Scientist: The target is ribosome hibernation promoting factor from Planctomycetota: MEIIIHSRHLDATEAIKNYITKKASKLTKYSTKITKIQFTLKIEGVNNIVEAICSTAKATLVAETTNADMYAAIDLVMDKLEKQIIKQKEKLKQPRRSKKEEAAPEEEEE

The starting nanobody, numbered sequentially along its chain, is: QVQLQESGGGLVQPGGSLRLSCAASGTLASIKSLGWYRQAPGKERELVASINSDGVTDYAESVEGRFTISRDNVKNTLYLQMNSLKPEDTAMYYCRDYEDDSWGQGTQVTVSS

This is the structural model for those sequences.
């Protein structure tokens, strides 16, 4: 699995890069088909923005999060990727028979 | 190389609706994942919604429940249905093909009374 980290308008520290790598490597617990994950880190004022583009053998998964704390934004983007991996597996196992209720996004502030 | 053309932007009142379209043409290579982005003046371009080839979607928190991304694989067209529009939704909206890393030229959405 290849991990690529890009940054725009900031110098990503080694601590941030190591945190991303450690968290991203744990995604293989949910799918062994991940080939590459590209992260783009951006800052806009007080907002830390993390985009992740996760390539699998079958599909590309995309998520982006914003938070006042960079580590929190990284955690949230990983959660979104995990949820997408799970949803992808569910669609492959259970062909659509009726509308699935989509859970409203709820974010607990920490 | 995929060519992308956005349309459907315009001026709308707060609470109104618009439907954006993005037509994909060019190379017959499979288009697996697509997304809508927006950029307001002086801000970074941000992801609004994405959809992969399996129909898995993601949305920005600011638009969840108001916007719906969809695609028509026969027409190679990506849609963004925007409901309950707010002034903060005012931006240039772009579609993106992640496989080719291609962008459209953008369509302007303006929400003002």
């Amino acid at each position: 699995m290849e991990i690529i980290i890009h940054s725009r308008h900031l110098d990503a520290t080694e601590a941030i890069k190591n945190y991303i790598t450690k968290k991203a490597s744990k995604l293989t617990k949910y799918s062994t088909k991940i080939t590459k994950i590209q992260f783009t880190l951006k800052i806009e004022g007080v907002n830390n923005i993390v985009e992740a583009i996760c390539s699998t053998a079958k599909a590309t998964l995309v998520a982006e999060t914003t938070n006042a704390d960079m580590y929190a934004a990284i955690d949230l983007v990983m959660d979104k990727l995990e949820k997408q991996i799970i949803k992808q597996k569910e669609k492959l196992k259970q062909p659509r028979r009726s509308k699935k209720e989509e859970a409203a996004p709820e974010e607990e502030e920490e | 190389q995929v060519q992308l053309q956005e349309s459907g932007g315009g001026l709308v009142q707060p609470g109104g609706s618009l439907r954006l379209s993005c037509a994909a043409s060019g190379t017959l290579a499979s288009i697996k994942s697509l997304g809508w982005y927006r950029q307001a003046p002086g801000k970074e371009r941000e992801l609004v919604a994405s959809i992969n080839s399996d129909g898995v979607t993601d949305y920005a928190e600011s638009v969840e429940g108001r916007f719906t991304i969809s695609r028509d694989n026969v027409k190679n067209t990506l849609y963004l249905q925007m409901n309950s529009l707010k002034p903060e939704d005012t931006a240039m909206y772009y579609c993106r093909d992640y496989e080719d890393d291609s962008w459209g030229q953008g369509t302007q959405v303006t929400v003002s009374s």

Colleague: Every structure and every effect on binding here is computed, not measured.

Scientist: In the binder, CDR1's K32 grazes target A57 and K58, and CDR3's R96 forms a salt bridge with target E51. Predict the outcome of K32L with R96K on complex formation.

Colleague: It is predicted to be disfavoured, and no reliable pose emerges. Lysine keeps the charge but may lack arginine's reach and geometry for E51, though either replacement could be responsible.

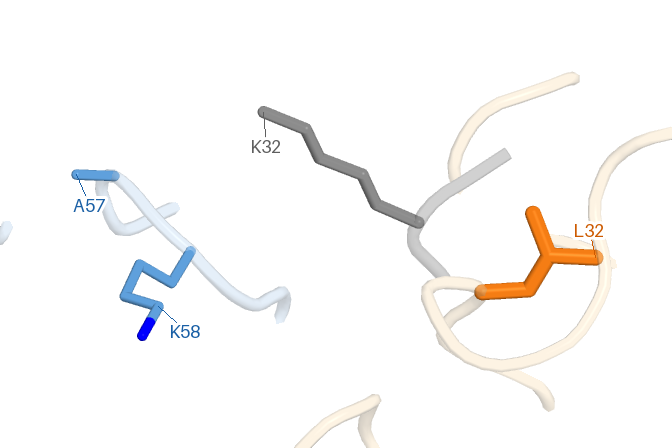
K32L near target A57 and K58, with the old side chain gray, the new one orange and target residues blue. Throughout, dashed lines are the polar contacts of just the one model drawn; some don't hold up in repeat predictions, and the text doesn't count them.

Scientist: CDR3's Y98 rests against target I53 and V62, and E99 hydrogen-bonds to target T60. Claim: Y98K with E99Y is a better predicted binder than the parent sequence. Agree or disagree?

Colleague: Disagree; it is predicted to bind far worse, with no dependable pose. Putting charge on a hydrophobic patch and removing the carboxylate beside T60 could both hurt.

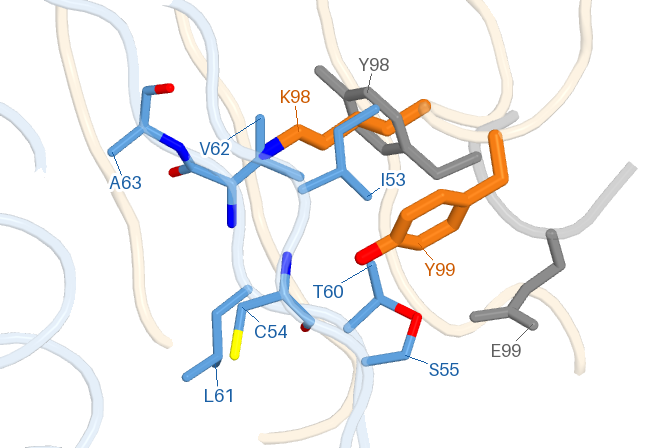
Y98K and E99Y overlaid on the parent's pose, near target I53, T60 and V62.

Scientist: Identify the impact on binding strength of K32L with Y98F, at the peripheral CDR1 site and the ring against target I53 and V62.

Colleague: Predicted strength increases, and this becomes the parent sequence. L32 only brushes target K58, while F98 contacts I53, V62 and now T60. A purely nonpolar ring may suit this strand surface, or losing a positive charge near K58 may help. Leucine's acceptance here also points to R96K as the earlier problem.

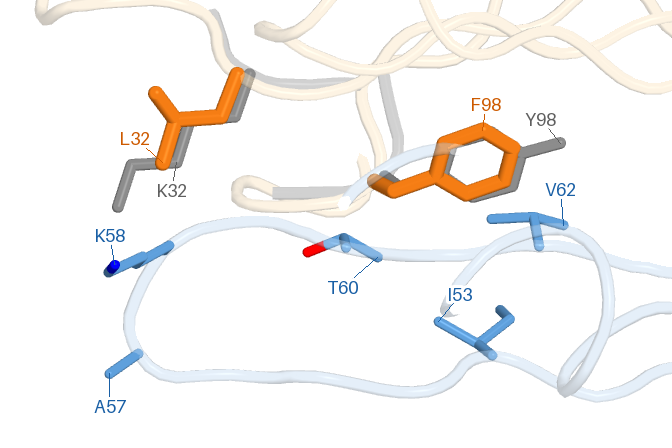
Y98F and K32L near target I53, K58, T60 and V62.

Scientist: Does F98Y with E99Y, changing that ring and the glutamate bonded to target T60, compromise binding?

Colleague: Yes, severely, in the prediction, and the pose is uncertain. Tyrosine at 98 was accommodated in the starting design, so E99Y is the likelier cause.

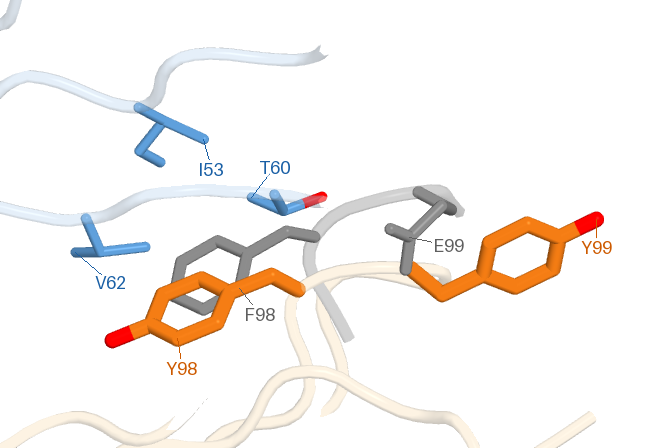
F98Y and E99Y near target I53, T60 and V62.

Scientist: CDR2's V56 nestles against the target's helical Q84, K87 and Q88, while F98 covers the strands. Predict the outcome of V56H with F98W.

Colleague: Complex formation is predicted to be strongly disfavoured, without a credible pose. Both side chains grow, so crowding at either site is plausible.

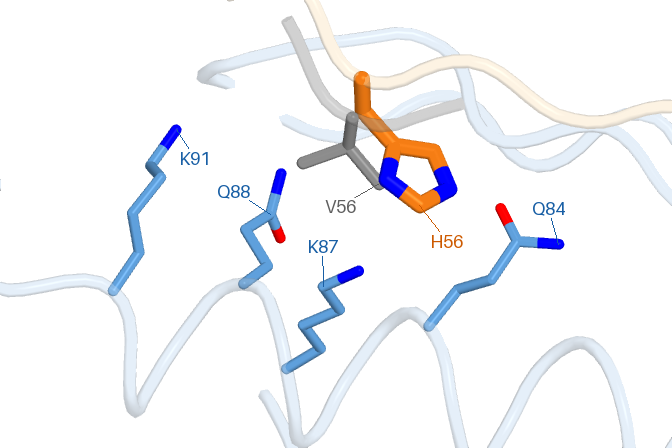
V56H near target Q84, K87, Q88 and K91.

Scientist: CDR2's D58 forms a salt bridge with target K80, and Y59's backbone hydrogen-bonds to the same lysine. Claim: D58H with Y59F improves predicted binding. Agree?

Colleague: Disagree; it is modelled as far worse, with no settled pose. Phenylalanine retains the backbone groups, so I suspect the loss of D58's charge.

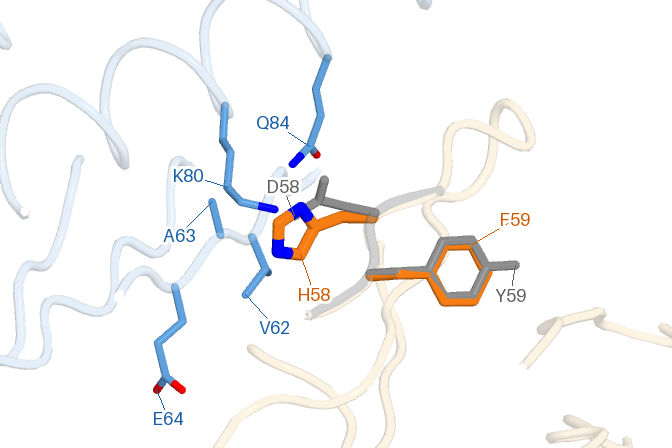
D58H and Y59F overlaid on the parent's pose, near target E64, K80 and Q84.

Scientist: Identify the impact of V56L with D58E, lengthening the residue against target Q84, K87 and Q88 and the partner of K80.

Colleague: Predicted strength is about unchanged, so the parent sequence stays. The pose shifts: L56 meets target K87, Q88 and K91, and E58 lies against Q84 without the salt bridge. Binder S33 loses target T60, but binder S53 gains a hydrogen bond to target K58's backbone. Keeping hydrophobic and acidic character may allow this trade.

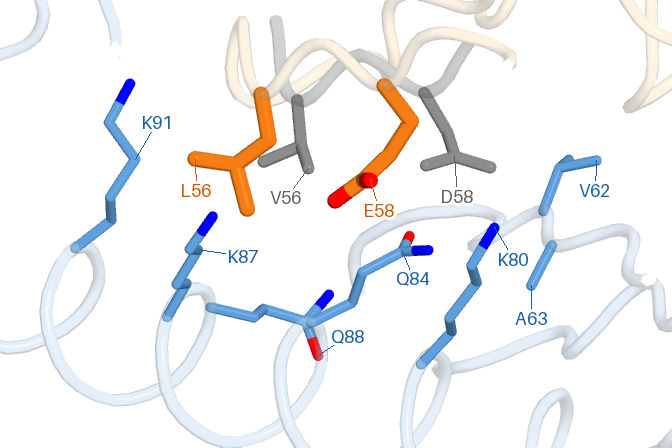
V56L and D58E near target K80, Q84, K87, Q88 and K91.

Scientist: Does V56I with F98K, at the same helix contact and the ring over target I53, T60 and V62, compromise binding?

Colleague: Yes, a large loss is predicted, with no trustworthy pose. Isoleucine is a mild change, so lysine on the hydrophobic patch seems the likelier cause.

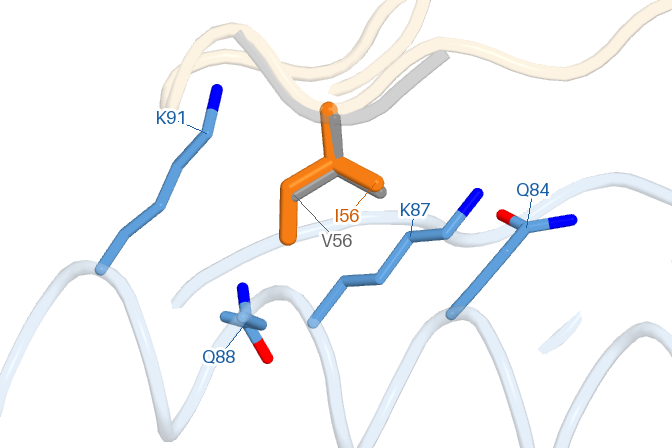
V56I overlaid on the parent's pose, near target Q84, K87, Q88 and K91.

Scientist: CDR1's S33 hydrogen-bonds to target T60's backbone, and CDR2's S53 skims target K58 and A59. Predict the outcome of S33W with S53A.

Colleague: Complex formation is expected to be heavily disfavoured, and the binder cannot be placed reliably. Tryptophan may not fit where serine sits so close to the strand.

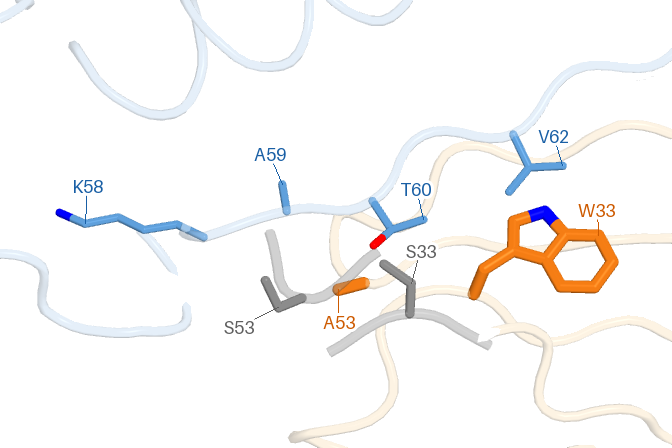
S33W and S53A near target K58, A59, T60 and V62.

Scientist: Claim: V56A with R96P, altering the helix contact and the salt bridge to target E51, gives a better predicted binder. Agree?

Colleague: Disagree; it is predicted to be much worse, with an unresolved pose. Alanine offers the helix less surface, while proline removes the charge and may distort the base of CDR3.

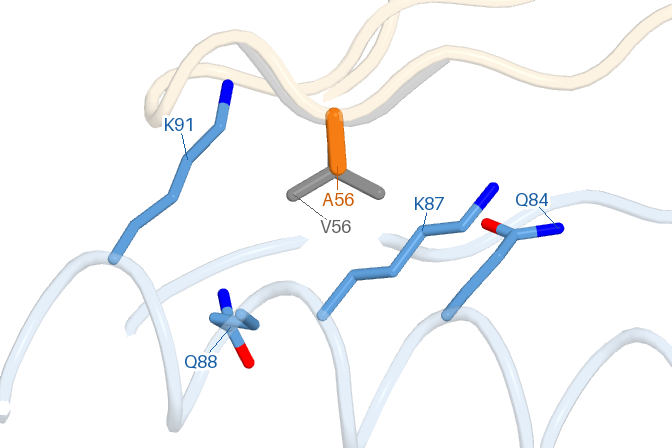
V56A overlaid on the parent's pose, near target Q84, K87, Q88 and K91.

Scientist: Identify the impact of V56T with D58N, similarly shaped replacements facing target Q84, K87, Q88 and K80.

Colleague: Computed binding strength falls sharply, and no convincing pose remains. Shape alone seems insufficient: threonine adds polarity to a nonpolar contact, and asparagine cannot form a salt bridge.

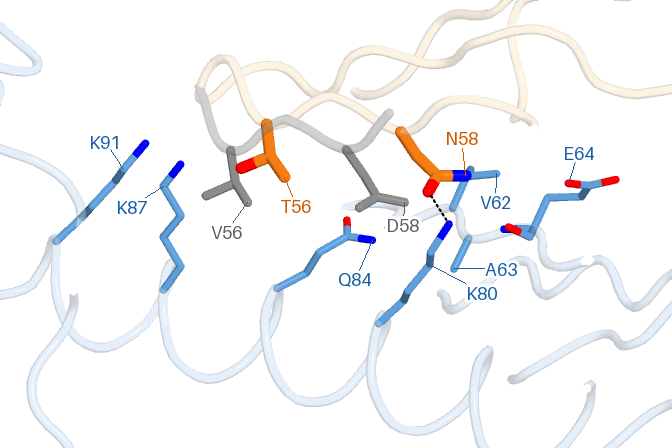
V56T and D58N near target K80, Q84, K87 and K91.

Scientist: Does R96N with E99F, replacing the CDR3 partners of target E51 and T60, compromise binding?

Colleague: Yes, greatly, according to the prediction, which yields no firm pose. Asparagine is short and neutral, and phenylalanine's ring cannot replace the hydrogen bond, so both contacts probably suffer.

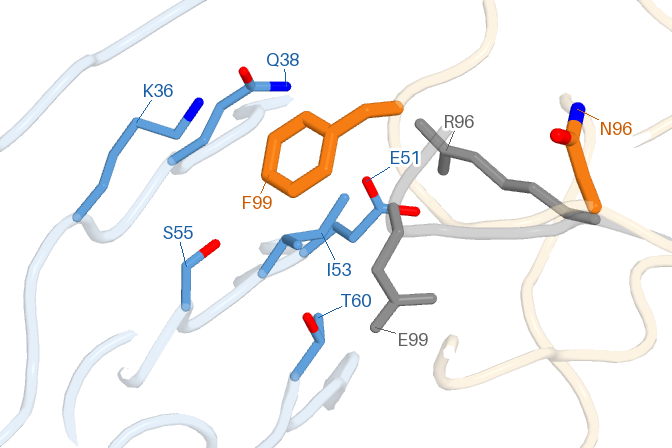
R96N and E99F overlaid on the parent's pose, near target E51, I53 and T60.

Scientist: Binder L32 brushes target K58, and S33 bonds to target T60's backbone. Predict the outcome of L32E with S33Q.

Colleague: Complex formation is predicted to be disfavoured. E32 only skims target K58, A59 and T60, and Q33 lies against T60 and V62 without the hydrogen bond. Framework E44 also loses its bond to target H9. Glutamine may be too long for serine's place.

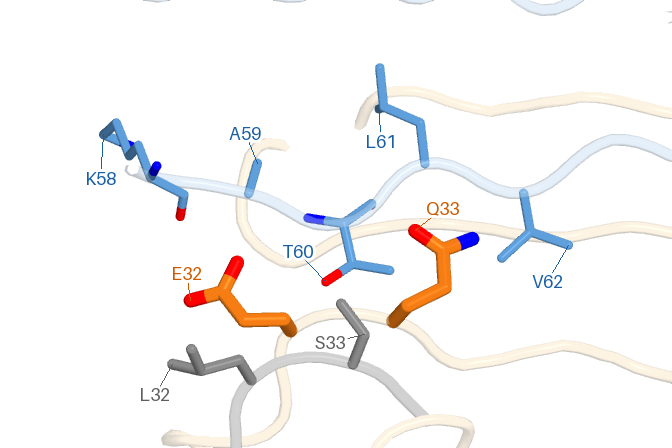
L32E and S33Q near target K58, A59, T60 and V62.

Scientist: Claim: V56S with D58M, again at the helix contact and the salt bridge to target K80, improves predicted binding. Agree?

Colleague: Disagree; it is predicted to bind far worse. In a shifted pose, S56 just reaches target K91, and M58 touches K80 and Q84 without charge pairing. Binder S50, D54 and Y59 lose their hydrogen bonds to target V62, Q88 and K80, suggesting that positions 56 and 58 help seat the whole loop.

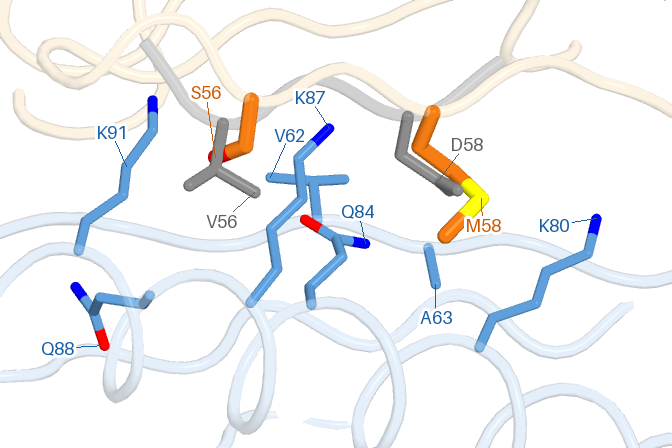
V56S and D58M near target K80, Q84, K87, Q88 and K91.

Scientist: CDR2's D54 hydrogen-bonds to target Q88 and, through its backbone, K91. CDR3's D100 has no lasting contact. Identify the impact of D54E with D100N.

Colleague: Predicted strength increases greatly, making this the parent sequence. E54 lies along Q88 and keeps the backbone bond, while binder N52 gains hydrogen bonds to Q88 and target T60's backbone. N100 stays clear of the target. The longer glutamate may let CDR2 settle between helix and strand, but removing the charge at 100 could also contribute.

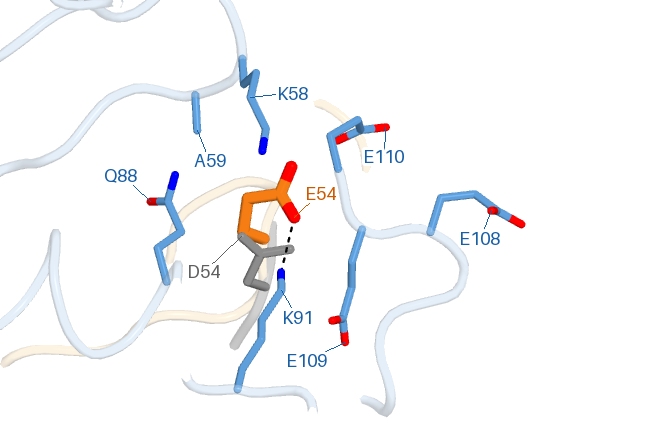
D54E near target K58, A59, Q88 and K91.

Scientist: In CDR2, S53 skims target K58 and A59, and G55 now has no steady partner. Does S53R with G55R compromise binding?

Colleague: No, it is a predicted improvement and is carried forward. R55 forms a salt bridge with target E106, while R53 makes no lasting contact. The pose shifts, with binder E54 gaining a hydrogen bond to Q88 and S33 losing its bond to T60. Positive charge may suit the target's glutamate-rich tail, although neither arginine is tested alone.

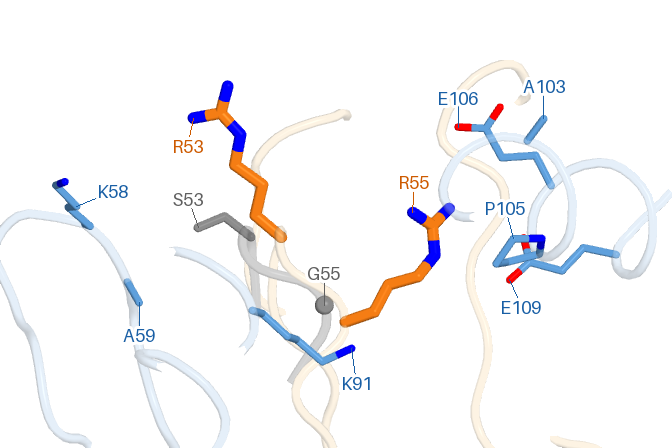
S53R and G55R near target K58, K91, E106 and E109.

Scientist: CDR2's S50 hydrogen-bonds to target V62's backbone, and D58 pairs with K80 and touches Q84. Predict the outcome of S50R with D58P.

Colleague: Complex formation is predicted to be strongly disfavoured, with no reliable pose. Arginine probably crowds the strand, and proline removes the acid while constraining the backbone.

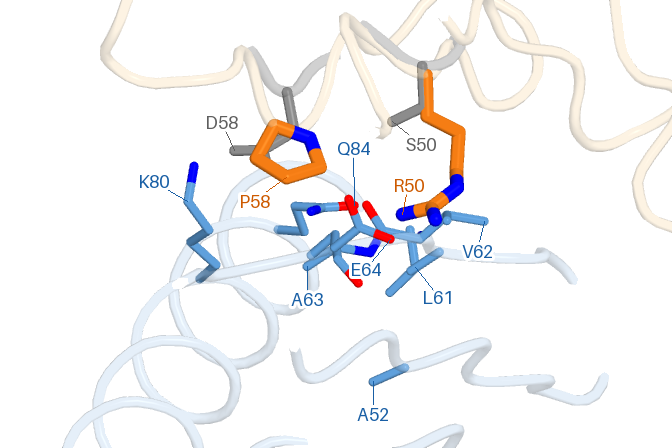
S50R and D58P overlaid on the parent's pose, near target V62, K80 and Q84.

Scientist: Binder E54 bonds to target Q88 and lies against K91 and L92, while E99 bonds to T60. Claim: E54Y with E99K improves predicted binding. Agree?

Colleague: Disagree; it is computed to be far worse, and its placement is uncertain. Both carboxylates disappear, and neither a bulky ring nor a reversed charge is likely to reproduce their hydrogen bonds.

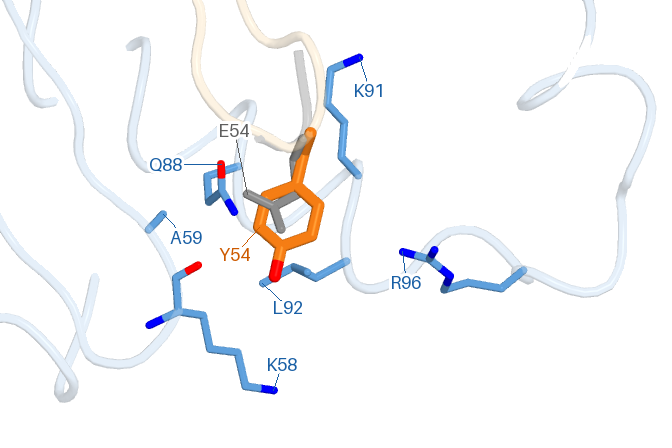
E54Y overlaid on the parent's pose, near target Q88, K91 and L92.

Scientist: Which design comes out best overall?

Colleague: The one carrying K32L, S53R, D54E, G55R, Y98F and D100N, predicted to bind far better than the start, with a confidently modelled interface: QVQLQESGGGLVQPGGSLRLSCAASGTLASILSLGWYRQAPGKERELVASINRERVTDYAESVEGRFTISRDNVKNTLYLQMNSLKPEDTAMYYCRDFENDSWGQGTQVTVSS

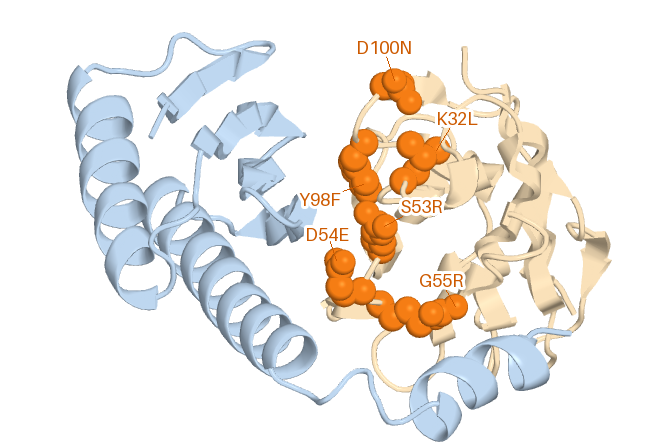
The final complex, with the target pale blue, the binder pale orange and side chains that differ from the start as orange spheres.

Scientist: What does this target want from a binder?

Colleague: The predictions favour gripping its strands and helix together. On the strands, they favour binder R96 opposite target E51, phenylalanine at 98 over V62, E99 bonded to T60, and small serines at 33 and 50. Framework Y37, E44, R45 and L47 add hydrogen bonds there but are never varied.

Along the helix, they favour an aliphatic valine or leucine at binder position 56, an acid at 58 near target K80 and Q84, and E54 and N52 against Q88. Arginine at 55 can reach the acidic tail.

Because the replacements come in pairs, individual roles remain inferences. Still, the predictions argue against bulk at 33 or 50, small or polar residues at 56, lysine at 98, and giving up R96, E99 or the negative charge at 58.